Design of a minibinder against a molybdate ABC transporter substrate-binding protein

The binder covers a mixed surface on the molybdate ABC transporter substrate-binding protein from Gammaproteobacteria. A helix offering lysine, alanine, glutamine and tyrosine side chains runs across it, bordered by loops and strands that carry both hydrophobic and charged residues. Nothing here has been tested at the bench, and all structures and effects on binding are model predictions.

Target sequence: MNLKKIVYLLLFFTTNCFADINIAVASNFVPTMQKIVKSYTNVTATKINILSGSSGKHYAQIQYGAPIDLFFSADQKRPNELLKQQKAIRTFTYAIGRLVYWKPQYNGEKTTFEEAVKQKSNHLALANPKYAPYGIAAKETLELLELWKIKQPLYIFGENIAQTYHFVTSGASDTGFVAYSQVKQNKQINENNLWLVPQRYHSLIKQDVAIIHDNKEVQQFLHYFHSKEVQNLILADGYSLND

Starting binder, 94 residues: VPDLFANIKNREERQEAVQLFQQAFDQAIDEVREEYRRDPRLRRRYERYRRLNGGDSDDWFEKVVESPEDTDRLYAKVAARFDRLMEEYRRRQQ

Backbone model:
């Protein structure tokens, strides 16, 4: 094999472009996605750029033609709208949020969720049930327990789950309904004062991805994203998965 | 809405353009926020949002800037700022 053939083979391989994948990721999922991408890029040549920020900002960027290949939204609404606009090819639920009841100052014995939420409190923070999926889930939970009306004087509404989490961490509210993924990221939180809300109390909190560009590199990443390894990372970070 | 990235083919230039677009978007959002604070008609809508929300959130513009006309105005500002940032970037590469 002569040197010119070797050089042409090397040049041929270097002219095969590996496309970067640009992934817009909901803020609550960024830590999880960073782990997934790290594991993927350790074994592949594909370069993946994570664009963190609000799902509203990402949605607007897509409308302007930013080269976003995958949009991991905090909700179903924006991915569904992109599908209706034919700016997304398809969507699927990539993670299901889990609702937790949190009493940071609780120092008693661990009880059931039902017992904990019935205890007296000064305030109860929840995301706005008009707009926020976690707020809708909190309202559904309290309605099933026949507590929604009884607790109404205690409510402090956050515009979103991030603001709701801050009301509880700051002490503006002594109790709150927050995302399990938020508390899993905070190693200072005492597990004894957290209660995972049983799924039977509320509808699934679905977080959907919109596939904007469906090229070979994206298909390979999505194949990895569906692996057992990735599914275990998502579960470990306080999400559940769609069946 | 025009594809602002259609004529950006170079891989490295496209990745820089993504960052410059985020910068342009943030700058445009800040400009719109200041317009809402200064204009008495818009200020009442913005101040109502801030009271109900307990301050600004990352997505305040979706609550305040949601009419087609306001959205078009925001996008025009983003495009203009993006074009300027791209021109500056290209000059530095020469």

In the starting model, binder helix 1 runs from the target's F18 and D20, past L51, to K57, A60 and Q61. Binder helix 3 meets the target's S54, G56 and R78, while the N-terminal loop and helix 4 both reach the target's Y64. Each variant is made from and compared with the parent, meaning the best design so far. Changes always refer to binder residues.

Variant 1 is F25R/E62K. F25, in helix 1, rests against the target's K57 and A60, while E62, in helix 3, touches the target's G56 and forms a salt bridge with its R78. Computed binding goes down sharply, and the model can no longer place the binder reliably. Both changes put positive charge beside a positive target residue, and they also remove an aromatic contact and an ion pair. Either could account for the loss.

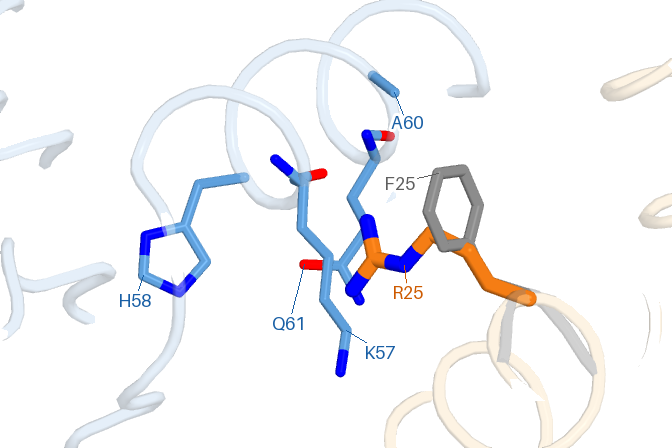
F25R beside target K57, H58, A60 and Q61, with the variant overlaid on the parent's pose; in the close-ups the old side chain is gray, the new one orange and target residues blue. The close-ups each come from a single predicted structure, whose polar contacts are dashed; some don't hold up in repeat predictions, and the text doesn't count them.

Variant 2 is Y49F/K63E. Y49, in helix 2, has no lasting contact with the target, and K63, in helix 3, only grazes the target's Y131. The variant ranks level with the parent and is not kept. F49 stays out of the interface, E63 settles against Y131, and binder D59 gains a hydrogen bond to the target's S54. These additions appear too peripheral to matter.

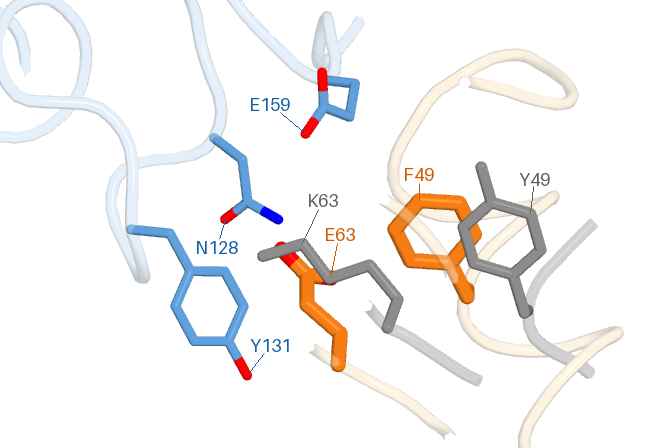
K63E and Y49F, with target N128, Y131 and E159.

Variant 3 is F21N/F25E. The two phenylalanines lie a turn apart in helix 1, F21 against the target's Q61 and F25 against its K57 and A60. Predicted affinity falls steeply, leaving no dependable pose. A glutamate might seem a good partner for K57, but the long stem of a lysine and the methyl of an alanine make a largely nonpolar surface. Replacing both rings with polar groups probably strips away too much hydrophobic contact.

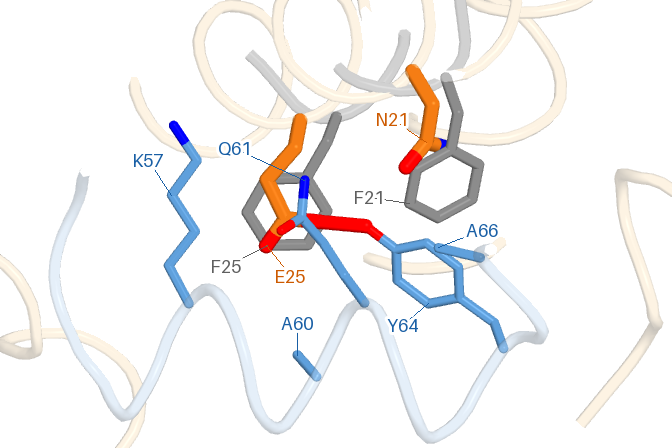
F25E and F21N among target K57, A60, Q61, Y64 and A66.

Variant 4 is L4F/D26K. L4, in the N-terminal loop, makes no persistent target contact, and D26, in helix 1, forms a salt bridge with the target's K57. The modelled interaction gets much weaker, and the binder's position becomes uncertain. Turning an attraction to K57 into a repulsion is the likeliest explanation, although the larger ring at position 4 may contribute.

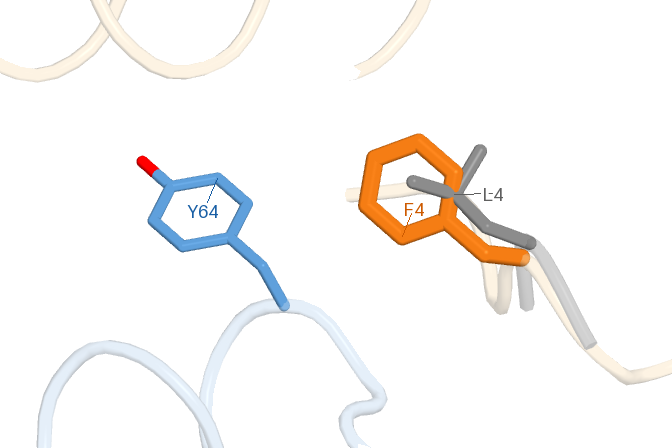
L4F near target Y64.

Variant 5 is F21Y/E62K. F21 lies against the target's Q61, and E62 pairs with its R78. This variant ranks far lower than the parent, with no trustworthy placement. E62K has now appeared in two large losses, which suggests that a lysine facing R78 is costly. It has never been tried alone, however, and the added hydroxyl at position 21 could carry its own penalty.

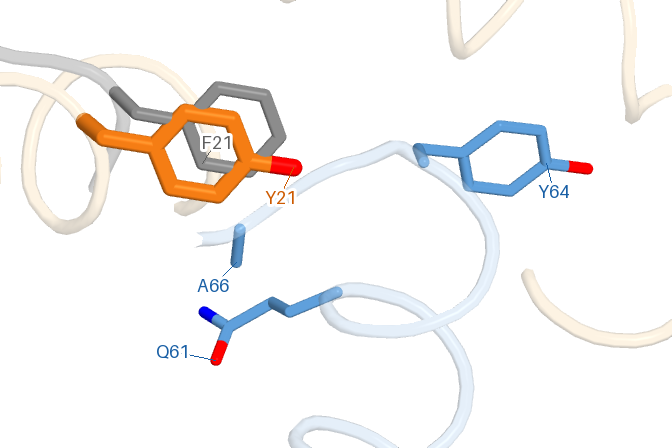
F21Y with target Q61, Y64 and A66.

Variant 6 is L4M/D26E. L4 has no stable partner on the target, and D26 holds the salt bridge to the target's K57. Computed binding is essentially unchanged, so the parent stays. M4 finds no partner either. The longer E26 only brushes K57, and binder F25 loses its contact with that lysine. Set beside variant 4, this suggests that avoiding positive charge here matters more than the exact geometry of the salt bridge.

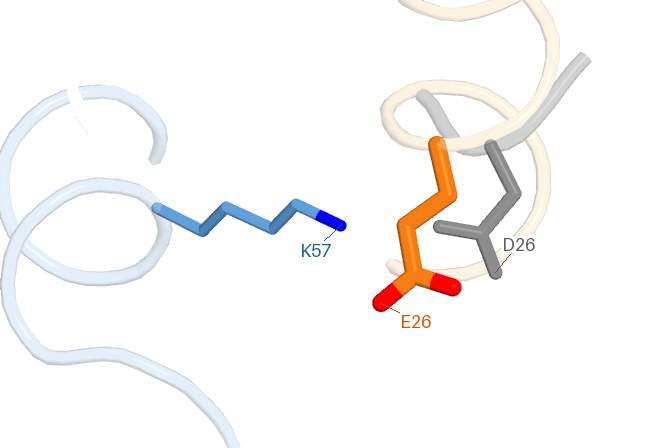
D26E beside target K57.

Variant 7 is D3W/N53R. D3, in the N-terminal loop, does not regularly touch the target, and N53, in helix 2, just reaches the target's E159. Predicted affinity falls, and the model does not settle on a pose. An arginine could in principle pair with E159, but no benefit shows. Both new side chains are bulky, and the contacts do not reveal which is responsible.

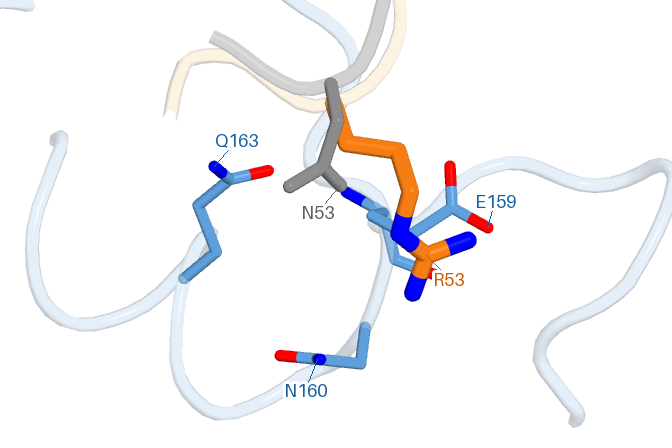
N53R near target E159, N160 and Q163, with the variant overlaid on the parent's pose.

Variant 8 is F21N/N53S. F21 contacts the target's Q61, and N53 skims its E159. The variant ranks about the same as the parent and is set aside. The binder shifts, with N21 hydrogen bonding to the backbone of the target's Y64 and touching A66, while S53 lightly meets the target's E159 and Q163. Binder E12 reaches the target's F18, R14 forms a salt bridge with the target's D69, and D58 hydrogen bonds to the target's S54, but binder Y75 leaves Y64. The gains seem to offset the losses. Since F21N is tolerated here, F25E becomes the stronger suspect in variant 3.

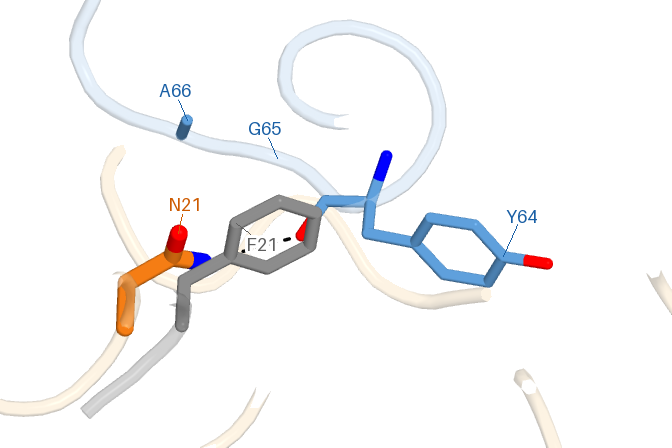
F21N with target Y64, G65 and A66, with the parent overlaid on the variant's pose.

Variant 9 is S57A/Y75H. S57 sits in a loop with no sustained target contact, while Y75, in helix 4, leans on the target's Y64. The modelled interaction gets weaker, and the pose is left in doubt. Histidine is smaller and more polar than tyrosine and may cover Y64 less well. Yet variant 8 loses that contact without a net cost, and S57 could be helping to start helix 3, so the cause remains open.

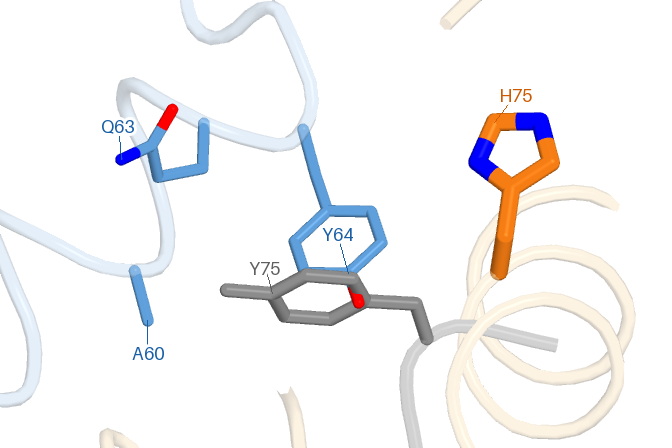
Y75H near target A60, Q63 and Y64.

Variant 10 is F5L/E62W. F5, in the N-terminal loop, lies on the target's P67, and E62 touches the target's G56 and pairs with R78. Computed binding goes down, with no reliable docking. Every replacement of E62 so far removes its negative charge and accompanies a loss, consistent with a useful salt bridge. F5L also gives up an aromatic ring against proline, often a favorable pairing, and may share the blame.

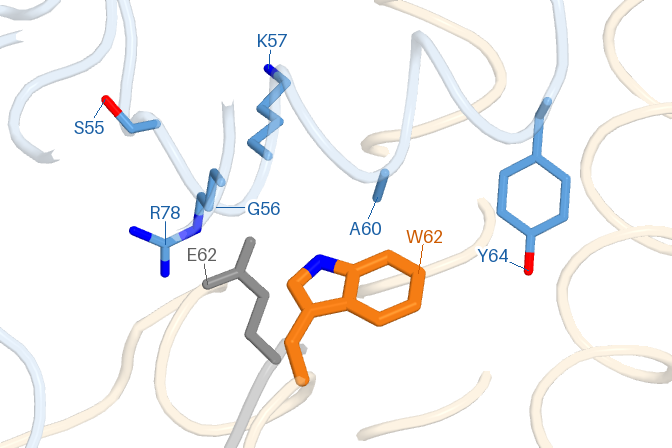
E62W among target S55, G56, K57, A60, Y64 and R78.

Variant 11 is V18F/K63E. V18, in helix 1, touches the target's L51, and K63 is in marginal contact with the target's Y131. Predicted affinity rises sharply, and this variant becomes the parent. The new ring keeps L51 and also reaches the target's N22, A66 and P67, apparently filling a mostly hydrophobic patch that valine is too short to span. Binder L4 gains a backbone-to-backbone hydrogen bond with the target's Y64, and binder V78 now touches that tyrosine too. E63 still only grazes Y131, and K63E brought no gain in variant 2, so V18F is probably the main contributor.

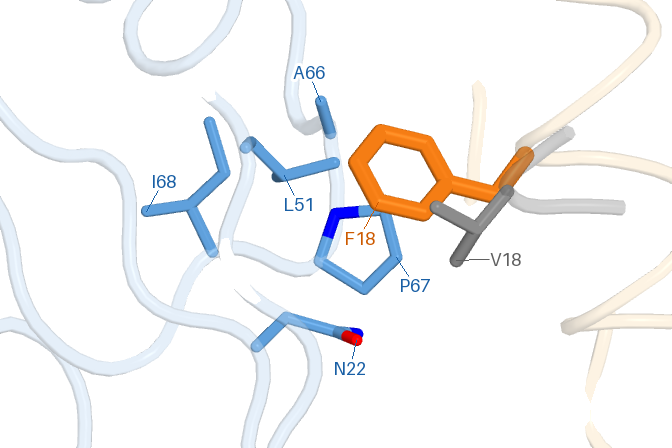
V18F with target N22, L51, A66, P67 and I68.

Variant 12 is V64I/E66Q. Binder V64, in helix 3, and E66, in the following loop, both lack regular target contacts. The modelled interaction gets stronger, and both changes pass into the new parent. Neither new side chain engages the target, but binder N53 now rests against the target's Q163, and binder F61 against its G56 and A60. The effect is presumably indirect, perhaps a better seating of helix 3 through altered internal packing or charge. The two changes cannot be credited separately.

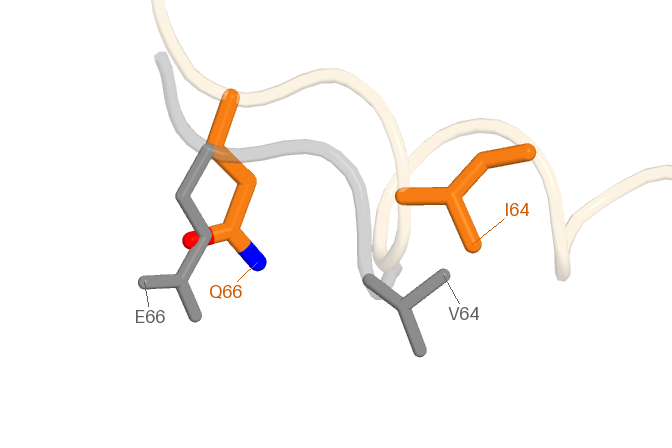
E66Q and V64I, with the preceding parent overlaid on the variant's pose and no target residue close enough to draw.

Variant 13 is D3N/Y36M. In this parent D3 lightly touches the target's Y64 and G65, and Y36, in helix 1, has no lasting target contact. Predicted affinity holds steady, and neither change is kept. N3 makes the same faint contacts, M36 remains out of the interface, and binder N53 loses the target's Q163. Neither the charge at position 3 nor that contact seems essential.

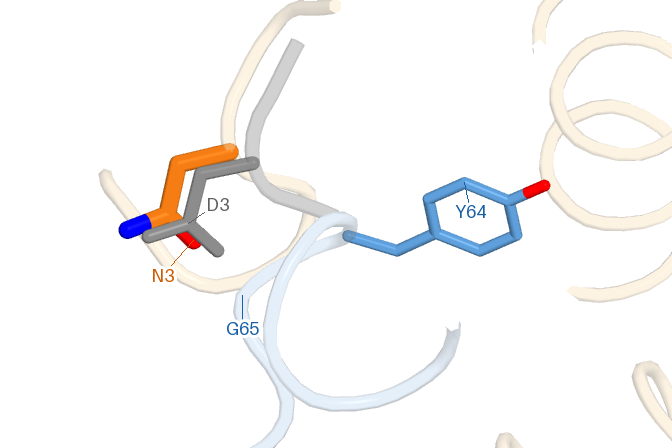
D3N beside target Y64 and G65.

Variant 14 is D3N/R50L. D3 brushes the target's Y64 and G65, while R50, in helix 2, has no persistent partner on the target. The ranking shows no real difference, and the parent is retained. N3 again behaves like the aspartate, and L50 adds no contact. A new hydrophobic side chain presumably offers little where it has no target surface to cover.

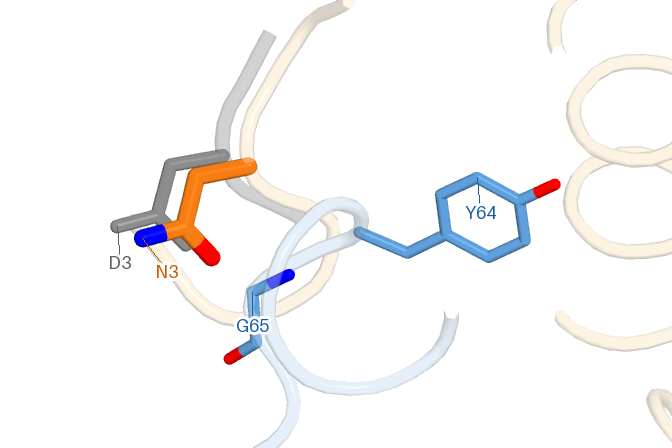
D3N with target Y64 and G65.

Variant 15 is Y36M/V65T. Neither Y36 nor binder V65, in the loop after helix 3, makes a stable target contact. Computed binding goes down by a large margin. The new side chains also stay off the target, but the binder moves. L4 loses its backbone hydrogen bond with the target's Y64, F5 leaves the target's G65, and Q15 loses its hydrogen bond to the target's D20, although R11 gains a contact with D20. Because Y36M is tolerated in variant 13, V65T is the likelier cause. Threonine resembles valine in shape but carries a hydroxyl, which may disturb the packing that holds the binder's contact surface together.

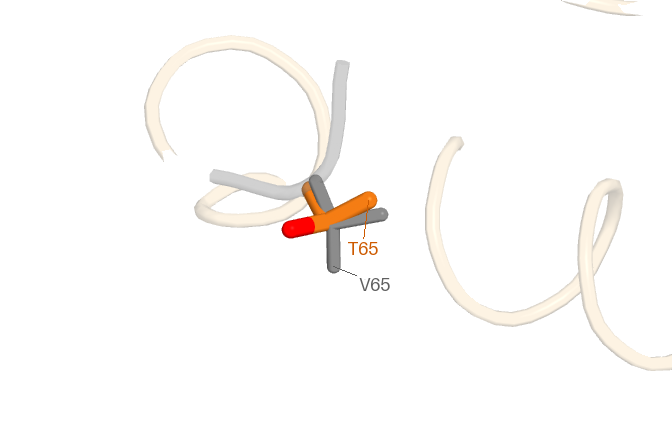
V65T, with the parent overlaid on the variant's pose and no target residue close enough to draw.

Variant 16 is D3N/N53H. D3 skims the target's Y64 and G65, and N53 lies against its Q163. The modelled interaction is about as strong as before, so the parent stands. N3 keeps its slight contacts, while H53 gives up Q163 and only grazes the target's E159. Together with the serine in variant 8, this suggests that position 53 accepts small or medium-sized polar residues.

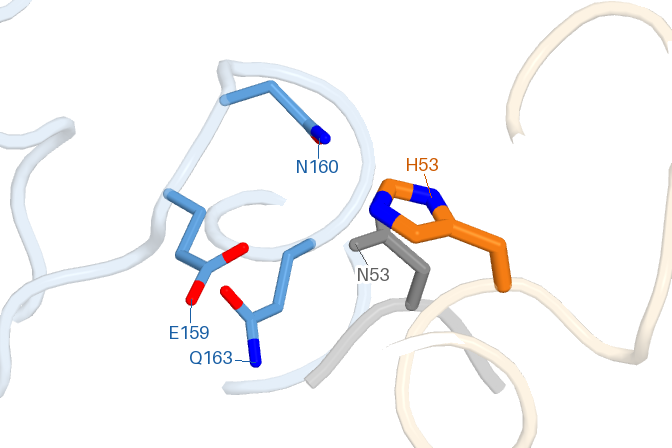
N53H near target E159, N160 and Q163.

Variant 17 is R33K/Y49F. R33, in helix 1, and Y49, in helix 2, have no regular contact with the target. Computed binding stays where it was, and the changes are dropped. K33 and F49 remain outside the interface, while binder N53 loses the target's Q163 and binder T71 loses its packing against the target's Y64. These conservative changes seem to cause only minor rearrangement.

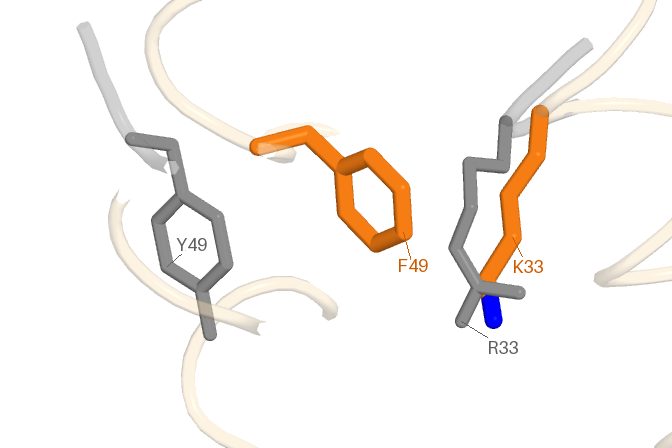
Y49F and R33K, with no target residue close enough to draw.

The best design overall is variant 12, which carries V18F/K63E/V64I/E66Q. It ranks far higher than the starting binder, and its interface is predicted with confidence.

Final binder: VPDLFANIKNREERQEAFQLFQQAFDQAIDEVREEYRRDPRLRRRYERYRRLNGGDSDDWFEEIVQSPEDTDRLYAKVAARFDRLMEEYRRRQQ

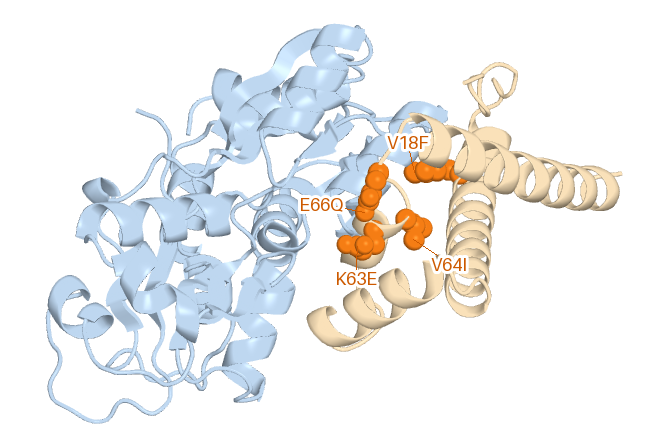
The whole final complex, with the target in pale blue, the binder in pale orange and the side chains that differ from the start as orange spheres.

On this target, the predictions favor a broad hydrophobic face bordered by well-placed acidic residues. The clearest preference is for a large aromatic side chain at binder position 18, covering the target's N22, L51, A66 and P67, with F5 alongside on G65, A66 and P67. Binder F21, F25 and F61 cover the target helix from G56 to Y64. Position 25 appears to need a nonpolar side chain, whereas position 21 can accept asparagine with a shift in pose. The target's Y64 is a hub, surrounded by binder V1, F21, F25, T71, L74, Y75 and V78 and hydrogen bonded to the backbone of L4.

Around that face, the models favor an acid at binder position 26 for the target's K57 and glutamate at 62 for its R78. Binder R11, Q15, Q22 and D59 add hydrogen bonds to the target's F18 backbone, D20, Q61 and N160, respectively. Behind the interface, the predictions favor I64 and Q66 as a pair and retaining V65. They argue against charge at position 25, lysine at 26 or 62, tryptophan at 62 and a polar side chain at 65, with the caution that each of these was tried alongside a second change.